The target is a nitroreductase family protein.

Target sequence: MEFRDVLQNRRSVREYQDTPIESQTVQSLIDAAILAPSAVNSQPWEFWVVLGRQRIDDLSDRAKTWLVEKVAHNPTAEAGQQRQFLATPKLSLLYHAPVLVLVAAKSFEKQASEDCCLTALSLMLSARDSGIGTCWIGLTRPWFNLAATKIELGIPETDNVVAPLVLGYPKEWPEAPGRNPAVIHWVP

Starting minibinder sequence: MSMLEIIKKQIKEIEEQIDKHELKTYRQQTLYDAYLQALIDGKAQEFLDMVKAMNTKELKKYLVQFN

Structure prediction before any mutation:
Amino acid sequence: MEFRDVLQNRRSVREYQDTPIESQTVQSLIDAAILAPSAVNSQPWEFWVVLGRQRIDDLSDRAKTWLVEKVAHNPTAEAGQQRQFLATPKLSLLYHAPVLVLVAAKSFEKQASEDCCLTALSLMLSARDSGIGTCWIGLTRPWFNLAATKIELGIPETDNVVAPLVLGYPKEWPEAPGRNPAVIHWVP
Amino acid sequence: MSMLEIIKKQIKEIEEQIDKHELKTYRQQTLYDAYLQALIDGKAQEFLDMVKAMNTKELKKYLVQFN
Repeated sequence: MEFRDVLQNRRSVREYQDTPIESQTVQSLIDAAILAPSAVNSQPWEFWVVLGRQRIDDLSDRAKTWLVEKVAHNPTAEAGQQRQFLATPKLSLLYHAPVLVLVAAKSFEKQASEDCCLTALSLMLSARDSGIGTCWIGLTRPWFNLAATKIELGIPETDNVVAPLVLGYPKEWPEAPGRNPAVIHWVP
Repeated sequence: MSMLEIIKKQIKEIEEQIDKHELKTYRQQTLYDAYLQALIDGKAQEFLDMVKAMNTKELKKYLVQFN
């Protein structure tokens, strides 16, 4: 695929096939992602890969329950009932994806998180070039940064999870969103 | 009404909009995500009122922005 076609045709995909992505394919996407620039070539990113829909669905349900409980200000037995009600297939944060990649910065410094945004975009563009759909699940970022979640996943507490990305072969490619013309201020 | 009961009611109303406008699965998921973001922002009822005021064409045009 031509590079401009990759830019044009990248989408946030929210419906995936059951078809798994091989770990070697995920590795190839990450190998492309790390070609992104970083301040002083520091490469401050790490990639935490979860393979398997069942594991990802469990993380999704727990993240969703936590987010709703936080809004309700009440982590109670009612939260367990709420999680069960809200865990229907139609309300999934991670879209039943077969792969989750957490792009994490080695520190909470602002520059390291900016560098992680660049490698995350490079990963998403490389996925589109290979016919793989992605979506950046910003709503789950606070949950993935909880100490308990990091301990479970083996993520150092000093790491900052920046981009929770889901990957999968799409059931179909979504329609293109429009783009407004760029607002450009040419400074003399 | 408890916050839990409010959220249950709002989710039921979202499902009614899905049925009313016959939204495809990916649009359904987009609508749920937008609701959850609005809930986190403390604007869930405002968001729901906006969606309920839309016809099918308007709602689909709104949702396509998240693709």

None of the binders described here has been made or assayed, and all structures and effects on binding are predictions.

The first mutant combines L4N, T25V, Y32V and I40K, and is predicted to be severely damaging. In the starting design, which serves as the baseline, binder L4 lies against target E78 and Q82, T25 against target E15, Y32 against K90 and L91, and I40 against L67 and V71. The mutant cannot be placed reliably on the target, so its contacts are unknown. A charged lysine facing the nonpolar L67 and V71 is a plausible liability, but the four substitutions cannot be separated.

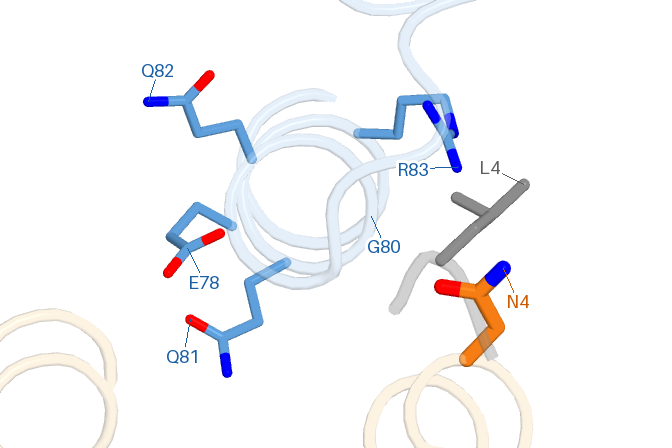
L4N near target E78, Q81 and Q82, with the old side chain in gray, the new one in orange and target residues in blue. Dashes in these pictures mark polar contacts in a single prediction; the description keeps to bonds found in a majority of the models.

Q29D, in helix 2, is predicted to be tolerated, with no gain that would change the baseline. The aspartate touches target R14 and Y95, as the glutamine does, but brings a negative charge close to target E15. Attraction to the arginine may offset repulsion from the glutamate.

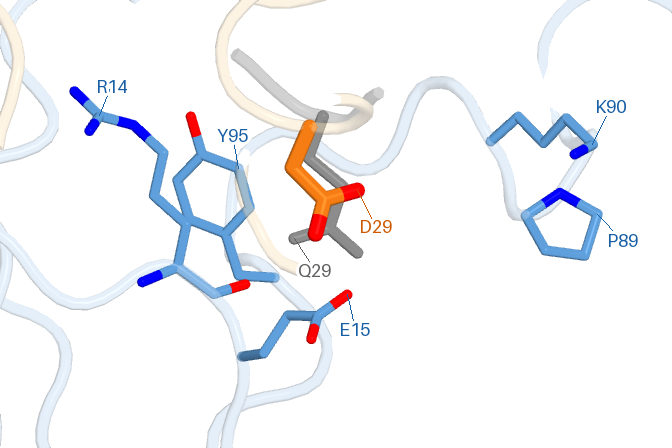
Q29D beside target R14, E15 and Y95.

In helix 1, I11R is expected to hurt badly. The isoleucine rests against target F85 and L86, whereas the mutant has no dependable binding geometry. A long, charged side chain is probably a poor match for this hydrophobic patch, where it would shed water without finding a countercharge.

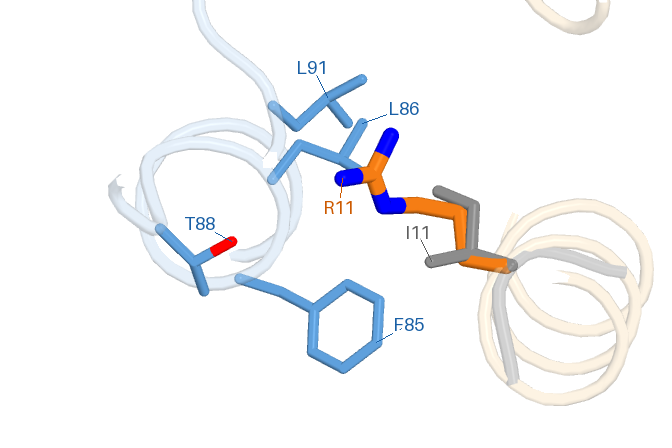
I11R, overlaid on the baseline pose, with target F85, L86 and L91.

Heavy damage is also predicted for Y32V, I40N, Q65S and F66T together. In the baseline, binder Y32 covers target K90 and L91, I40 meets L67 and V71, Q65 grazes P177 and G178, and the backbone of F66 hydrogen-bonds to R14. No trustworthy complex emerges for the mutant. Removing two aromatic rings and making a hydrophobic position polar could each contribute.

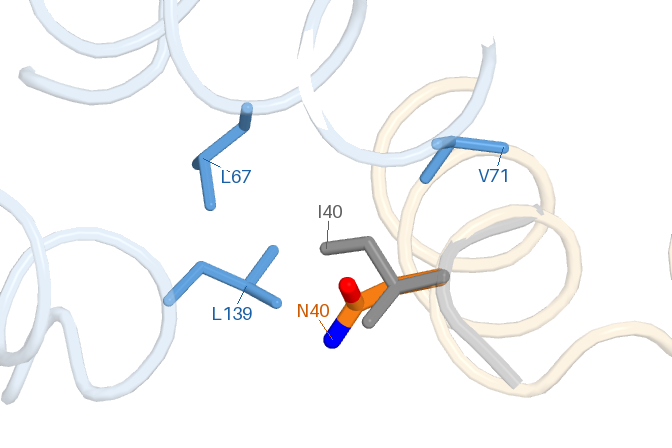
I40N, superimposed on the baseline pose, with target L67, V71 and L139.

V64R, in helix 4, is expected to help. The arginine preserves the valine's contact with target E175 and adds a hydrogen bond to the backbone of A176, while elsewhere binder I7 comes to touch target V68. A long, positively charged hydrogen-bond donor seems well suited to a loop that offers an acidic residue and accessible backbone. This mutant becomes the baseline.

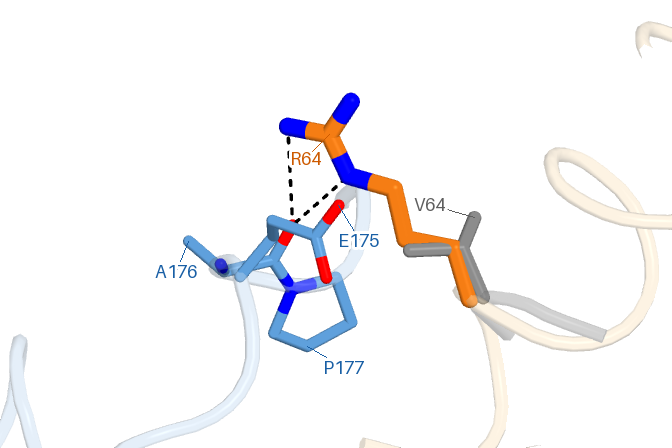
V64R alongside target E175, A176 and P177.

The combination of K24L, Y32W, L36F and Q65S is predicted to be highly damaging. Beforehand, binder K24 forms a salt bridge with target E172, Y32 lies on K90 and L91, L36 meets L139, and Q65 only brushes P177. The mutant's placement is too uncertain to assign new contacts. Enlarging positions 32 and 36, one helical turn apart, may crowd the interface, although neither change is examined alone.

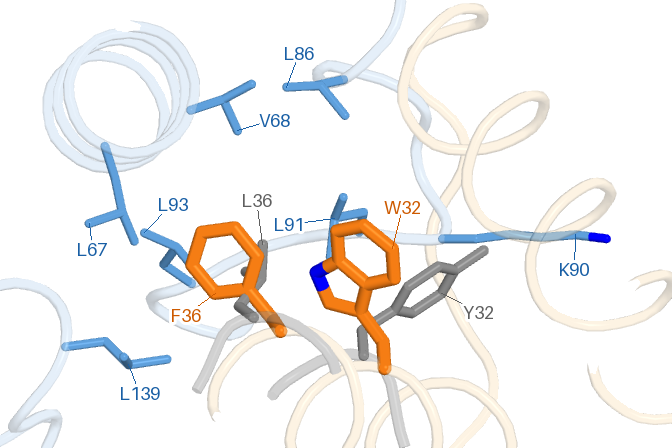
L36F and Y32W, laid onto the baseline pose, with target K90, L91, L93 and L139.

A mutant carrying M3K, Y26Q, A34L and I40V is predicted to be advantageous. Binder Y26 leans on target R14, E172 and P174; the glutamine keeps R14 and P174 and hydrogen-bonds to the backbone of S12 and R14. Binder K3 retains the methionine's contact with target A72 and also reaches H73. The smaller V40 holds target L67 but loses V71, and position 34 has no persistent target contact in either form. Elsewhere, binder T30 gains a hydrogen bond to target R14, and K24 loses its salt bridge to E172. The new bonding around R14 is an attractive explanation, but the credit belongs to the set, and all four substitutions enter the baseline.

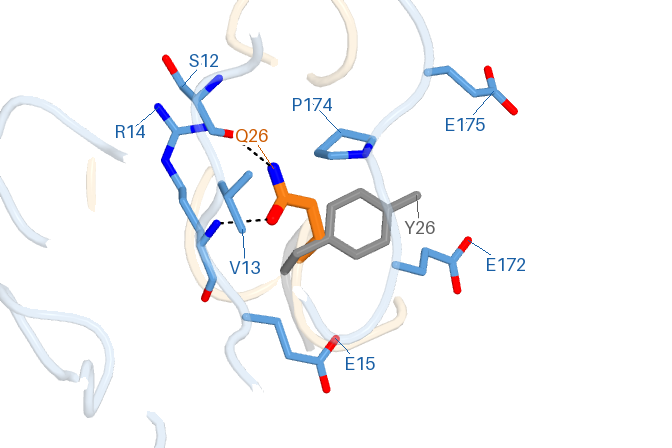
Y26Q with target S12, R14, E172 and P174.

Little change is expected from Q37M in helix 2. Glutamine and methionine both touch target L139, and in the mutant binder L36 does so too. The more hydrophobic covering of this leucine brings no evident benefit, and Q37 is retained.

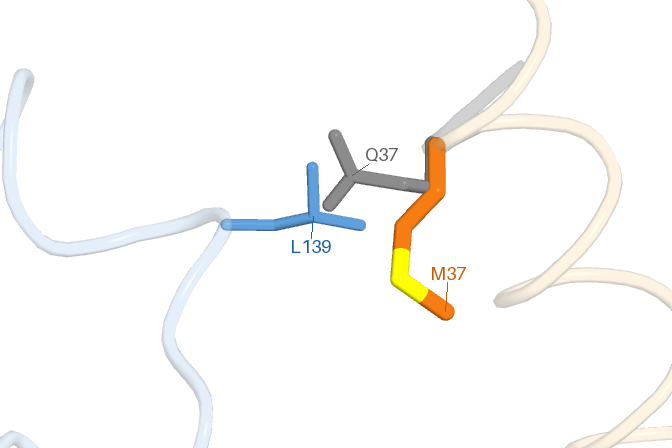
Q37M next to target L139.

K24T, in the loop preceding helix 2, is expected to help and is carried forward. Neither the lysine of the current baseline nor the threonine touches the target consistently, and the only other difference is that binder Q37 loses contact with target L139. The contacts therefore do not explain the gain, though an effect on the loop's own conformation is possible.

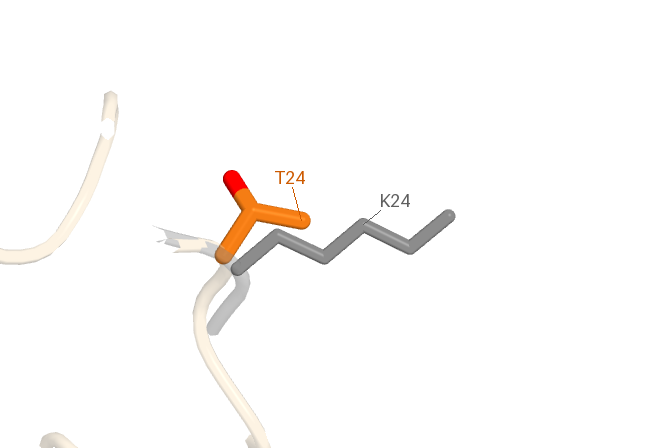
K24T, with no target residue near enough to be drawn.

The charge reversal K9E is predicted to be neutral. This helix 1 position makes no lasting contact with the target as either lysine or glutamate, which probably explains its indifference to charge. The baseline is unchanged.

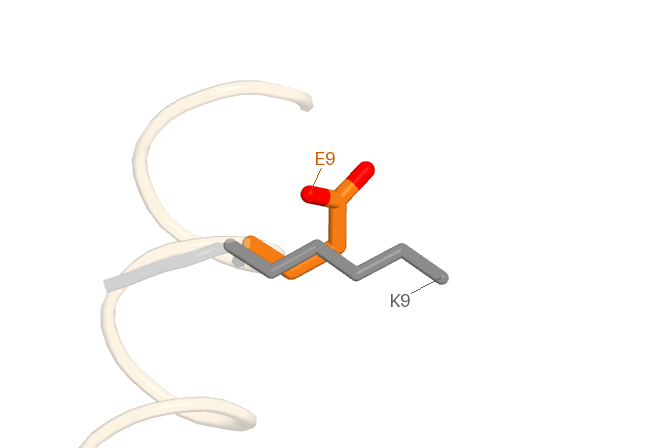
K9E, with no target residue within drawing range.

At the start of helix 2, T25I is expected to hurt. The threonine both touches target E15 and hydrogen-bonds to it, whereas isoleucine keeps only the nonpolar contact. Both side chains are beta-branched, so the likely cause is the loss of the hydroxyl that partners the glutamate.

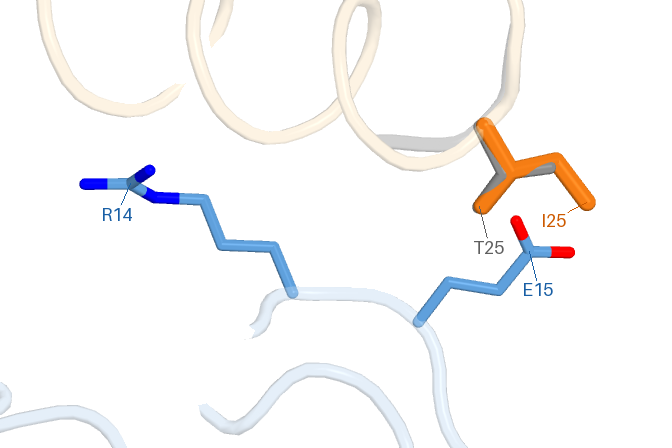
T25I facing target R14 and E15.

Q26M is predicted to be damaging. Methionine settles against target E172 and P174, but its side chain cannot reproduce the glutamine's hydrogen bonds to the backbone of S12 and R14. Binder T25 also loses its bond to target E15, and binder D33 loses both its hydrogen bond and its packing with target Y95. This single substitution suggests that the Q26 amide helps to align a wider polar network along helix 2.

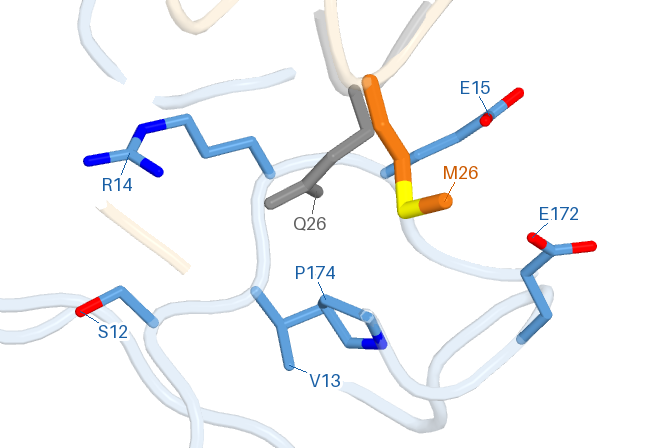
Q26M among target S12, R14, E172 and P174.

In helix 4, F66Q is expected to hurt greatly. The hydrogen bond from this residue's backbone to target R14 survives, yet binder Q26 loses its bond to the backbone of target S12, and binder T30 no longer bonds to or touches R14. The phenyl ring has no steady target contact of its own, so its role is probably indirect, perhaps in bracing the binder's C-terminal end and helix 2 in a shape that fits this loop.

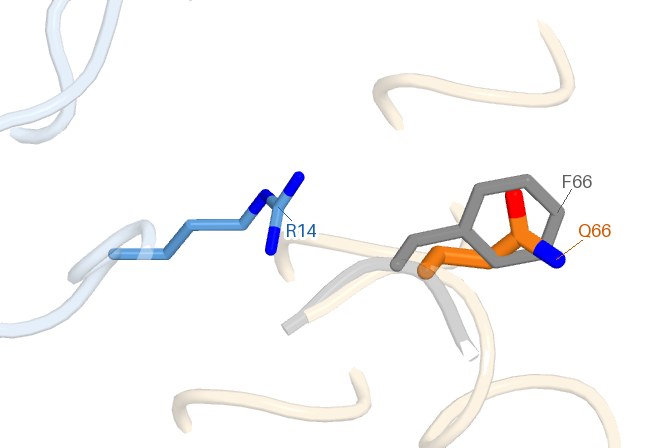
F66Q near target R14.

Together, K3N, K8V, Q26W and Y32I are predicted to be strongly damaging. Binder N3 gives up target H73 but hydrogen-bonds to the backbone of A72, while V8 still meets F85 and I32 still meets K90 and L91. Binder W26 exchanges the glutamine's bonds to target S12 and R14 for a hydrogen bond to E172 and contacts with P174 and E175. Elsewhere, binder R27 gains a salt bridge with target E175 and V40 reaches L139, but the hydrogen bonds from T25 to target E15 and from R64 to A176 disappear. The new contacts apparently fail to compensate. Losing Q26 is a reasonable suspect in light of Q26M, although the other substitutions may share the blame.

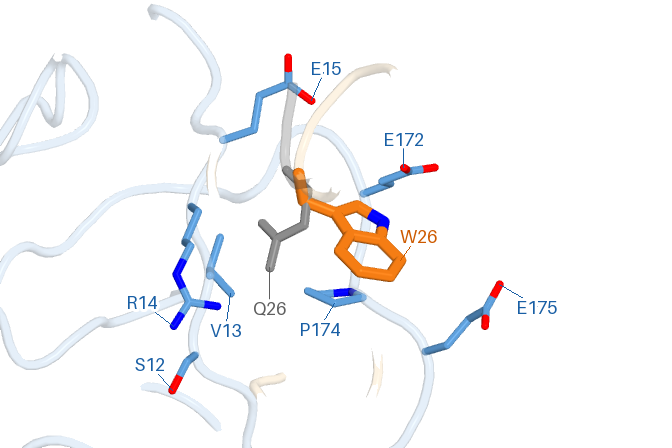
Q26W with target S12, R14, E172, P174 and E175.

The mutant with L4H, T25S, Q26M and V40L is likewise expected to hurt severely. Binder position 4 shifts from target N74 to E78 and Q82, and S25 keeps the hydrogen bond to target E15 without the threonine's packing. Binder M26 again lacks the bonds to target S12 and R14, although its backbone bonds to target E15. The larger L40 spans target L67, V71 and L139, while binder I7, K8 and Q29 lose their respective contacts with V68, F85 and R14. The damage exceeds that of Q26M alone, suggesting that the accompanying substitutions add to it, possibly by displacing helix 1.

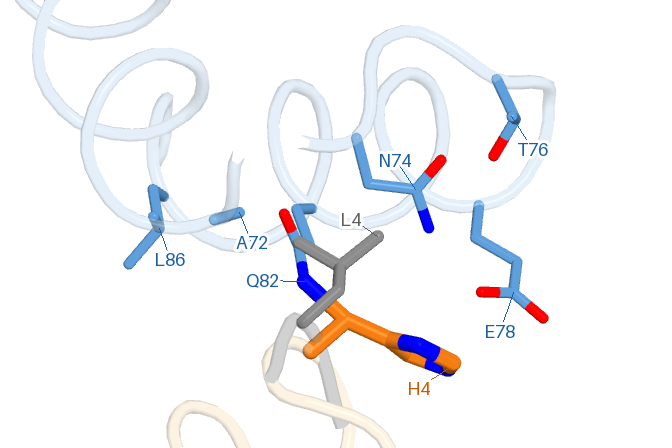
L4H near target N74, E78 and Q82.

E15D, in helix 1 of the binder, is predicted to be tolerated. The glutamate hydrogen-bonds to target T88, whereas the shorter aspartate loses that bond and merely skims K90. The bond thus appears dispensable, but with nothing gained the baseline keeps its glutamate.

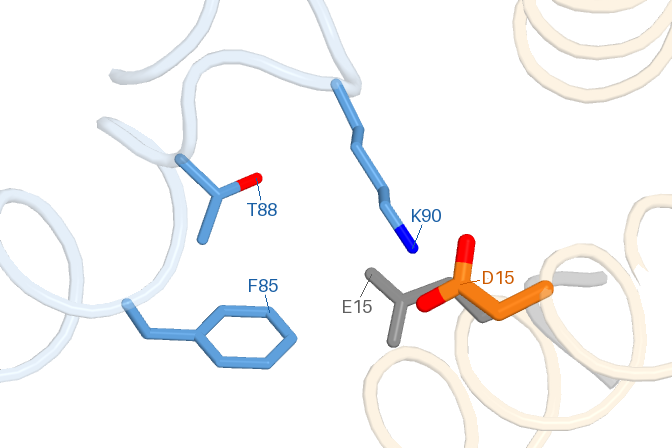
Binder E15D with target F85, T88 and K90.

K12E is expected neither to help nor to hurt. Neither side chain engages the target steadily from this helix 1 position, and the accompanying loss of contact between binder L36 and target L91 has no apparent cost. The substitution is not adopted.

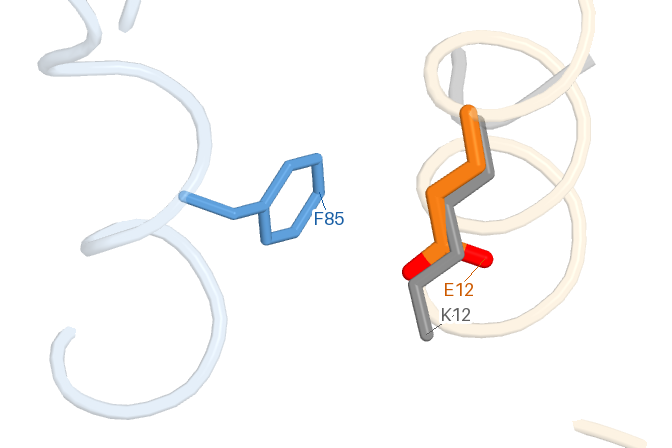
K12E in the vicinity of target F85.

F66Y is predicted to be tolerated, leaving the baseline as it is. Tyrosine maintains the backbone hydrogen bond to target R14, and the contacts that F66Q disrupts stay in place. Since all three residues make that backbone bond, the aromatic ring is probably what matters here, with the added hydroxyl making little difference.

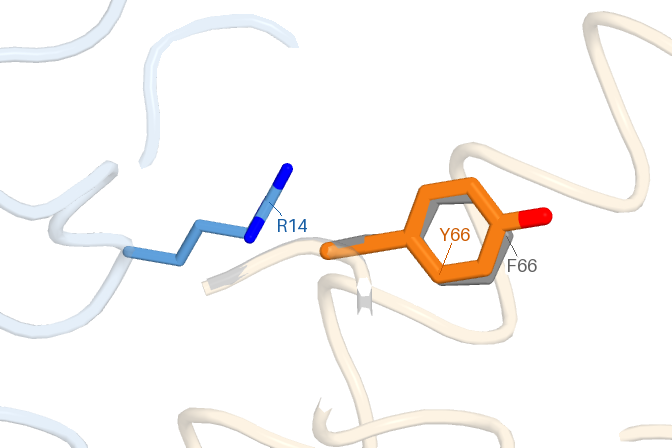
F66Y beside target R14.

The best design overall carries M3K, K24T, Y26Q, A34L, I40V and V64R. It is predicted to be far better than the starting binder, and its interface is modelled with confidence.

Final sequence: MSKLEIIKKQIKEIEEQIDKHELTTQRQQTLYDLYLQALVDGKAQEFLDMVKAMNTKELKKYLRQFN

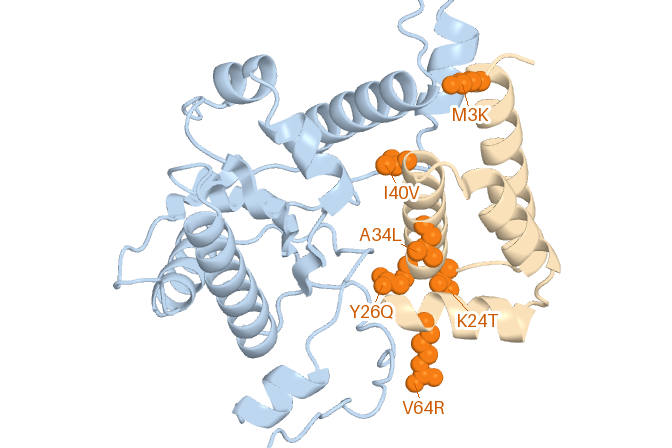
The whole final complex, with the target in pale blue, the binder in pale orange and side chains that differ from the start as orange spheres.

The predictions favor a binder that meets the target loop from S12 to E15 with well-placed polar groups. On the binder, this means a hydroxyl at position 25 for target E15 and a glutamine at 26 for the backbone of S12 and R14; a hydrophobic replacement at either is expected to hurt. Binder T30 and D33 also engage target R14, and N67 pairs with the backbone of S12, although these positions are not varied. Near the binder's C-terminus, the predictions prefer an aromatic residue at 66 and an arginine at 64, which in the final model forms a salt bridge with target E175 as well as its bond to the backbone of A176.

The rest of the interface is largely nonpolar. The predictions favor keeping binder I11 hydrophobic against target F85 and strongly disfavor arginine there. Binder Y32, L36, L39 and V40 cover the surface formed by target K90, L91, L139, V71 and L67. Retaining Y32 and L36 and avoiding polar residues at 40 is the cautious choice, though that evidence comes only from combined substitutions. Binder positions 9, 12, 15, 29 and 37 accept the replacements tried without predicted benefit, while threonine at 24 is favored for reasons the contacts do not reveal.